Student: The target is a type II toxin-antitoxin system HicB family antitoxin from Bacillota.

Target sequence: MRYRKYIGTVEFSGEDNCFFGKVIGIKSLLSYEGKFMEDLKKDFQCVVDDYLEDCKERGVTPEQPYNEFLDV

Starting nanobody, numbered sequentially along the chain: EVQLVESGGRLVRTGGSLRLSCAASGFTSIIHTMGWFRQAPGKEREVVAAINRSGDVTWHADFVKGRFTISRDNAKNTVYLQMNSLKPEDTAVYYCAAKGLYGGPFEYDYWGQGTQVTVSS

A model of the two together, with the target as the first chain:
Amino acid sequence: MRYRKYIGTVEFSGEDNCFFGKVIGIKSLLSYEGKFMEDLKKDFQCVVDDYLEDCKERGVTPEQPYNEFLDV
Amino acid sequence: EVQLVESGGRLVRTGGSLRLSCAASGFTSIIHTMGWFRQAPGKEREVVAAINRSGDVTWHADFVKGRFTISRDNAKNTVYLQMNSLKPEDTAVYYCAAKGLYGGPFEYDYWGQGTQVTVSS
């Protein structure tokens, strides 16, 4: 999944019976979850938006995904 | 520090309705997901419902499908659980919980003290 230059994984948890994932190519742990794929996509976008807002509020430059994973 | 305070738990009869509230205070800007968990005596704690910060993604456990509804009022920093068609099996301590923005999947780091819900025959 891709949103605002960020890339996220799609995984399924049989134990929790829902989808989850995390943003890759950055040091911060940003994870998301959803019962259905549509919910997972919405939560992914929400996590990215919340991350960017948190960085803005703290005056910190947001991490960008590692280009070597995208451009190689 | 994030603080969560639950309220609204009480004794109700089978088939009754109840609304739980959880007020968040402190550094609430780092909260992404809020949810409700429950634990009955001798049982493991289980997730009941969760809602993301925007309120447009909700999740409900299969065992409460159609009976419980989670909602959120960001102006009050409060999450609600509307519980309808209550059964004796719903008897438990209900906990409010929150996942921080930087938490791992399913990792709830902030917890309230719990509110008792008892459903009588």

Tutor: All structures and binding effects here are computed, and only experiments could confirm them.

Student: What comes of changing the binder's Y to V at position 102 and G to W at position 103?

Tutor: Computed binding goes down. In the parent, the best design so far, Y102 of CDR3 lies against target S28, L30 and Y51 and hydrogen-bonds to D54 and R58, while G103's backbone bonds to target S31. Valine may be too short or tryptophan too bulky, but the variant cannot be placed reliably.

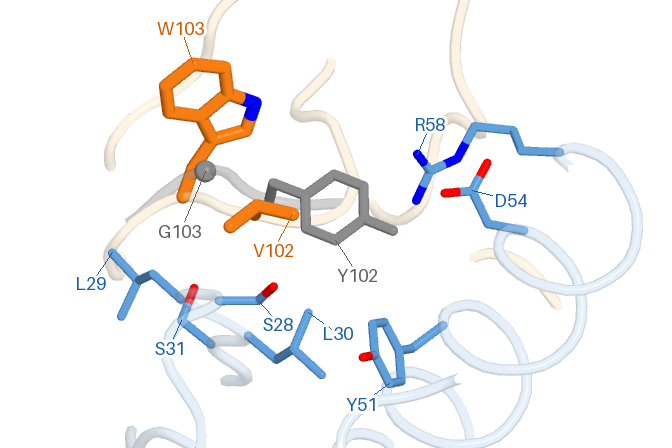
Y to V at position 102 and G to W at position 103 near target S31, Y51 and D54, with old side chains gray, new ones orange and target residues blue. Each close-up shows one of several predicted models, with close polar atoms joined by dashes; the text follows the consensus of the predictions, so the two can differ.

Student: And G to R at position 103 alone?

Tutor: Predicted binding is about the same, so the parent stays. Arginine keeps the backbone hydrogen bond to target S31, which needs no particular side chain, although binder K99 loses its bond to that serine's backbone.

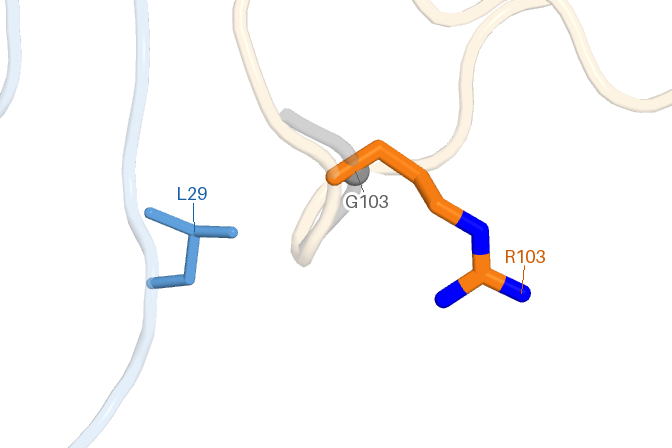
G to R at position 103, beside target L29.

Student: What about H to L at position 32, in CDR1?

Tutor: That is a poorer predicted binder, with no dependable pose. The histidine hydrogen-bonds to target D43 and D50 while resting on C46 and V47. Leucine cannot form those bonds, which may explain the drop.

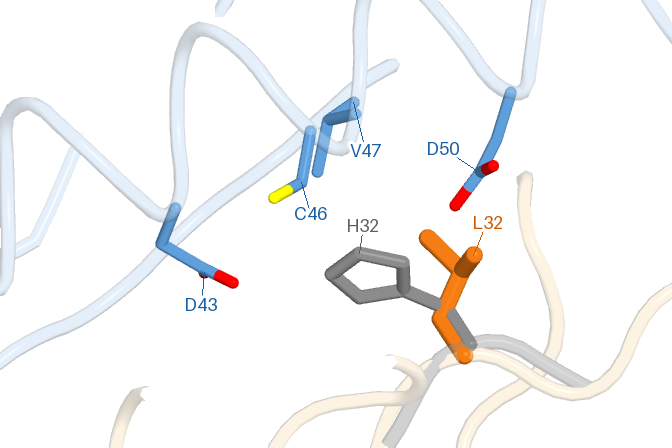
H to L at position 32, with target D43, C46, V47 and D50.

Student: How about H to Y at position 32 with P to S at position 105?

Tutor: Computed binding falls, and the variant's placement is uncertain. Tyrosine may not fit between the target aspartates as histidine does, and serine may lose proline's packing against target F20 and S31. Either substitution could be responsible.

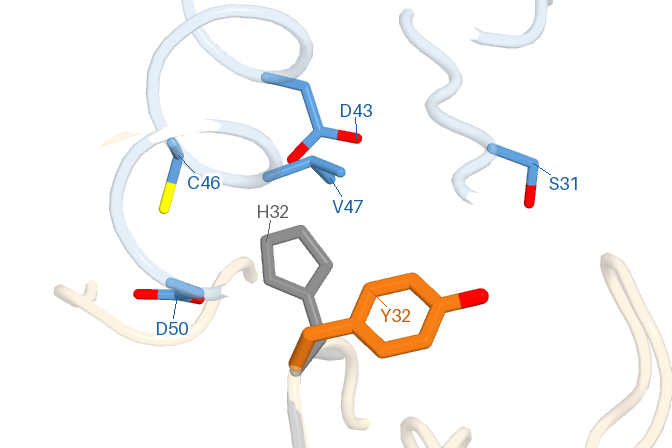
H to Y at position 32, overlaid on the parent's pose near target D43 and D50.

Student: In CDR2, what do D to Y at position 56 and V to R at position 57 do?

Tutor: They make a poorer predicted binder. The parent's D56 only grazes target K42, while V57 sits against target D39 and K42. Larger residues might crowd that spot, but there is no trustworthy pose to show it.

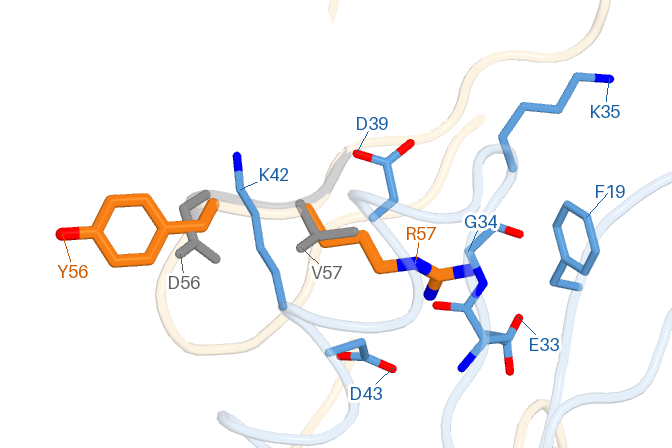
D to Y at position 56 and V to R at position 57, overlaid on the parent's pose near target D39 and K42.

Student: And S to Y at position 29 with F to Y at position 106?

Tutor: Computed binding goes down. Binder S29 just brushes target E57, whereas F106 nestles among target S13, D16, C18, F20 and E33. An added hydroxyl might suit that site badly, though the variant's pose is unresolved and position 29 could also matter.

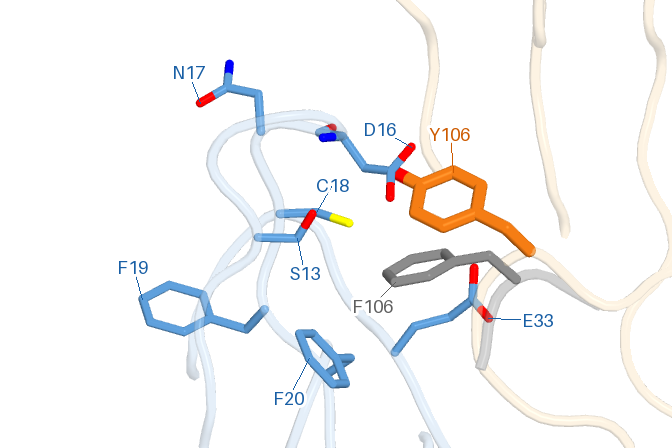
F to Y at position 106, overlaid on the parent's pose near target C18, F20 and E33.

Student: What happens with V to N at position 57 and Y to F at position 102?

Tutor: The result is a poorer predicted binder that cannot be positioned with confidence. Phenylalanine lacks the hydroxyl that presumably bonds to target D54 and R58, and asparagine puts a polar group where valine meets target D39 and K42. Either could be costly.

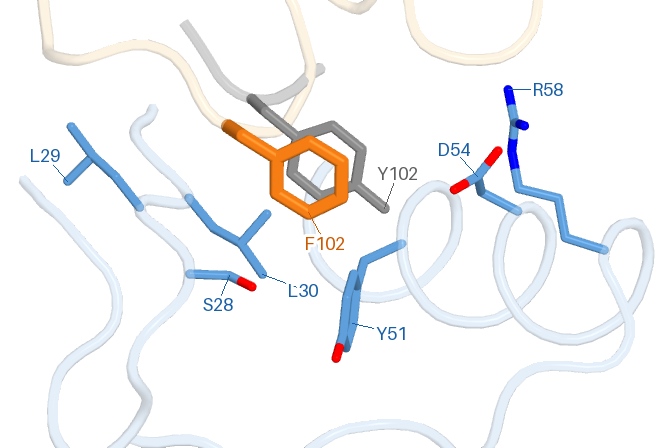
Y to F at position 102, with target Y51, D54 and R58.

Student: How does the trial of G to Q at position 104 and F to K at position 106 go?

Tutor: Computed binding holds roughly steady, and neither is kept. Q104 trades glycine's backbone bond to target S31 for a hydrogen bond to target K22 and contact with L29. K106 retains only target D16 and C18, while binder G103 gains a backbone bond with target L29. Gains may offset losses.

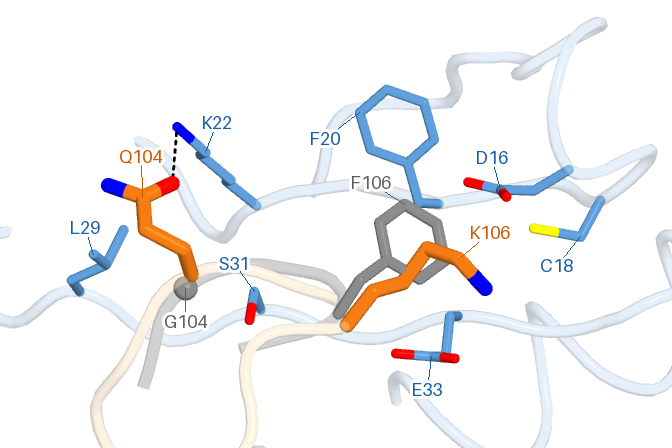
G to Q at position 104 and F to K at position 106, with target D16, C18, K22 and L29.

Student: And G to R at position 104 with F to L at position 106?

Tutor: Predicted binding is again little changed, so the parent stands. R104 leans on target L29 instead of bonding to S31, and L106 still covers target C18, F20 and E33. An aromatic ring seems dispensable here, at least alongside a larger residue at 104.

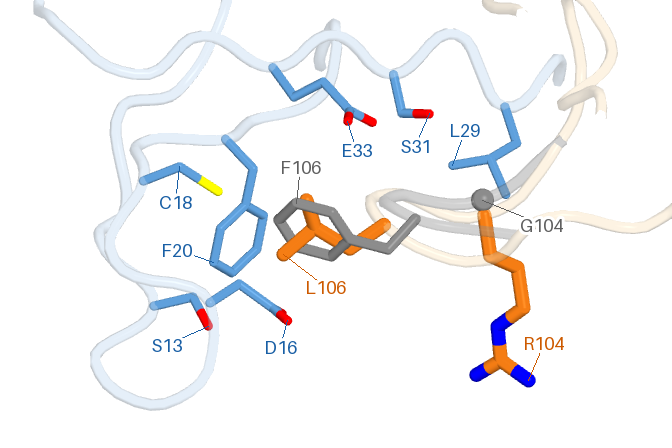
G to R at position 104 and F to L at position 106, with target C18, F20, L29 and E33.

Student: What about T to K at position 33?

Tutor: Computed binding goes up, and this becomes the parent. Threonine makes no consistent contact, but the longer, positive lysine forms salt bridges with target E33 and D43, so reaching that pair probably helps. Elsewhere, binder R53 gains a salt bridge to target D50, and G103 a backbone bond with target L29.

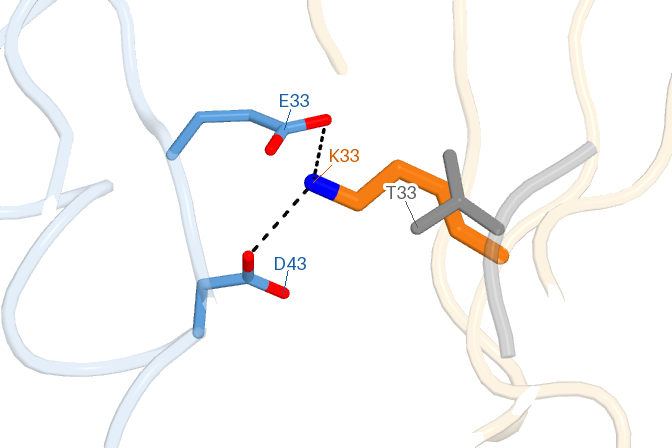
T to K at position 33, with target E33 and D43.

Student: What follows from H to V at position 32 and K to N at position 99?

Tutor: A far poorer predicted binder, with no reliable pose. Valine cannot reproduce histidine's bonds to target D43 and D50, and asparagine may be too short for lysine's bond to target S31. This fits a need for H32, though the size of the drop belongs to the pair.

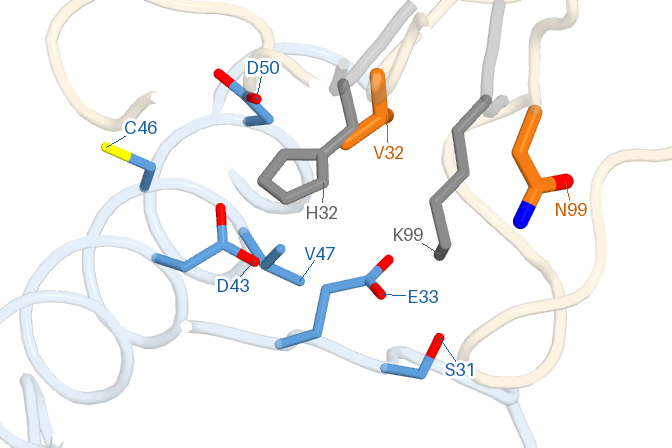
H to V at position 32 and K to N at position 99, with target S31, D43 and D50.

Student: And N to S at position 52 with Y to W at position 102?

Tutor: Computed binding drops. Serine loses asparagine's faint contact with target D43 and C46. Tryptophan only skims target S28, L29 and D54, giving up tyrosine's packing and its bonds to D54 and R58. That looks like the greater loss, but the trial does not isolate it.

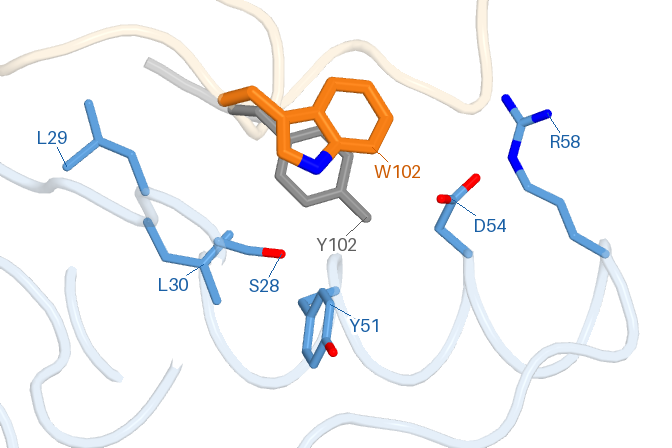
Y to W at position 102, with target S28, L29, D54 and R58.

Student: How do I to L at position 30 and R to N at position 53 fare?

Tutor: They give a better predicted binder, and both carry forward. Isoleucine lies against target D50, E53 and D54, while leucine hardly reaches D54. N53 replaces a salt bridge to target D50 with a hydrogen bond. These local changes do not explain the gain, but others might: binder S54 now meets target C46, and binder K99 bonds to target E33 and the backbone of S31.

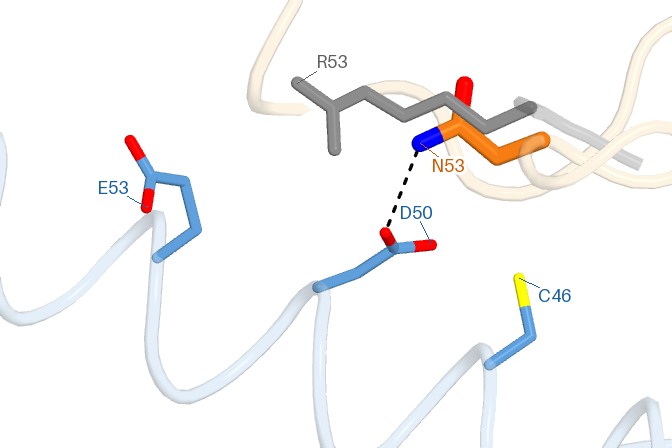
R to N at position 53, with target C46, D50 and E53.

Student: What about reverting L to I at position 30, with K to R at position 33?

Tutor: Computed binding barely moves, and the parent is retained. Isoleucine regains its packing, and arginine keeps the salt bridges to target E33 and D43, adding a bond to E33's backbone. Binder K99 loses its newly gained bonds, perhaps cancelling the benefit.

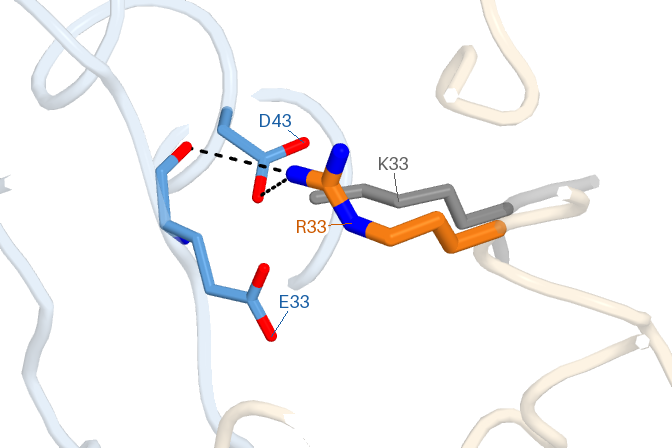
K to R at position 33, with target E33 and D43.

Student: And K to F at position 33 with L to V at position 101?

Tutor: It is a comparable predicted binder, so neither is adopted. F33 rests against target E33 and D43 without salt bridges. V101 keeps target D50 and Y51 but loses L30 and D54. Filling the space at position 33 may therefore matter as much as charge.

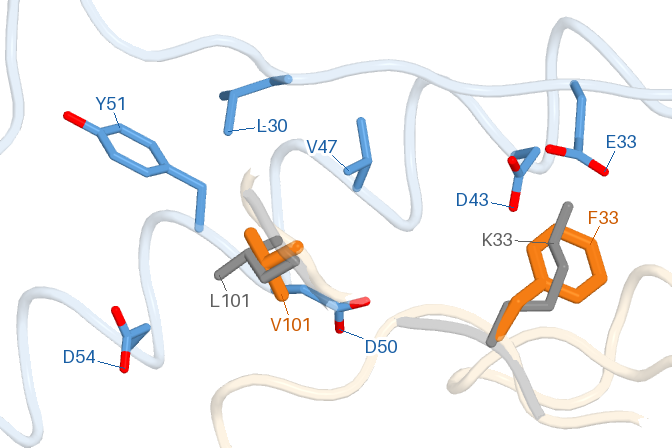
K to F at position 33 and L to V at position 101, with target E33, D43, D50 and Y51.

Student: What do S to R at position 54 and G to V at position 103 bring?

Tutor: Computed binding goes up, and both are kept. R54 preserves serine's contact with target C46 and adds a salt bridge to D49. V103 keeps the backbone bond to target S31 but loses the one with L29. Reaching another acidic residue on the target helix is a plausible cause, though neither substitution is tested alone.

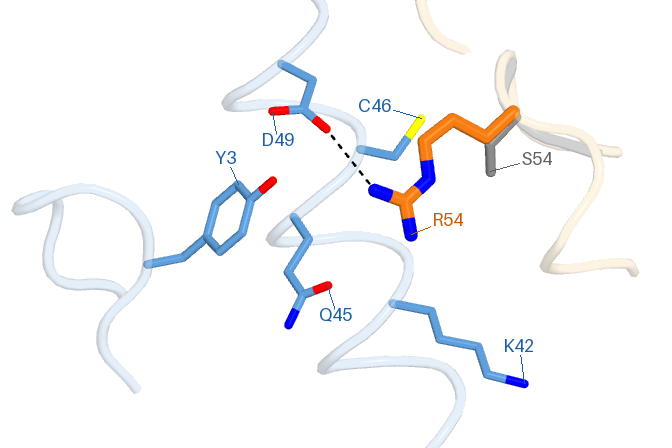
S to R at position 54, with target C46 and D49.

Student: Which design is best overall?

Tutor: This last one, a far better predicted binder than the start, with a moderately confident interface. It carries I to L at position 30, T to K at position 33, R to N at position 53, S to R at position 54 and G to V at position 103.

Final sequence: EVQLVESGGRLVRTGGSLRLSCAASGFTSLIHKMGWFRQAPGKEREVVAAINNRGDVTWHADFVKGRFTISRDNAKNTVYLQMNSLKPEDTAVYYCAAKGLYVGPFEYDYWGQGTQVTVSS

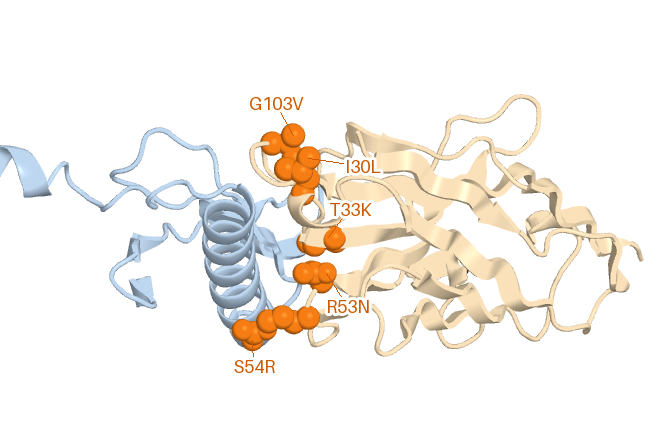
The final complex, with the target pale blue, the binder pale orange and side chains that differ from the start as orange spheres.

Student: So what does this target want from a binder?

Tutor: The predictions favor hydrogen-bond donors and long side chains facing its acidic surface. That means histidine at binder position 32 between target D43 and D50, and a large residue at 33, such as lysine, reaching target E33 and D43. Asparagine at 53 and arginine at 54 engage target D50 and D49, though each arrives with a partner substitution.

In CDR3, they favor tyrosine at 102 against target L30, Y51 and D54, lysine at 99 and the loop backbone bonding to target S31, and P105 and F106 covering target F20. Positions 101, 103, 104 and 106 tolerate some variety. Avoid replacing H32 or Y102, since every trial that does so lowers computed binding, although Y102 only ever changes as part of a pair.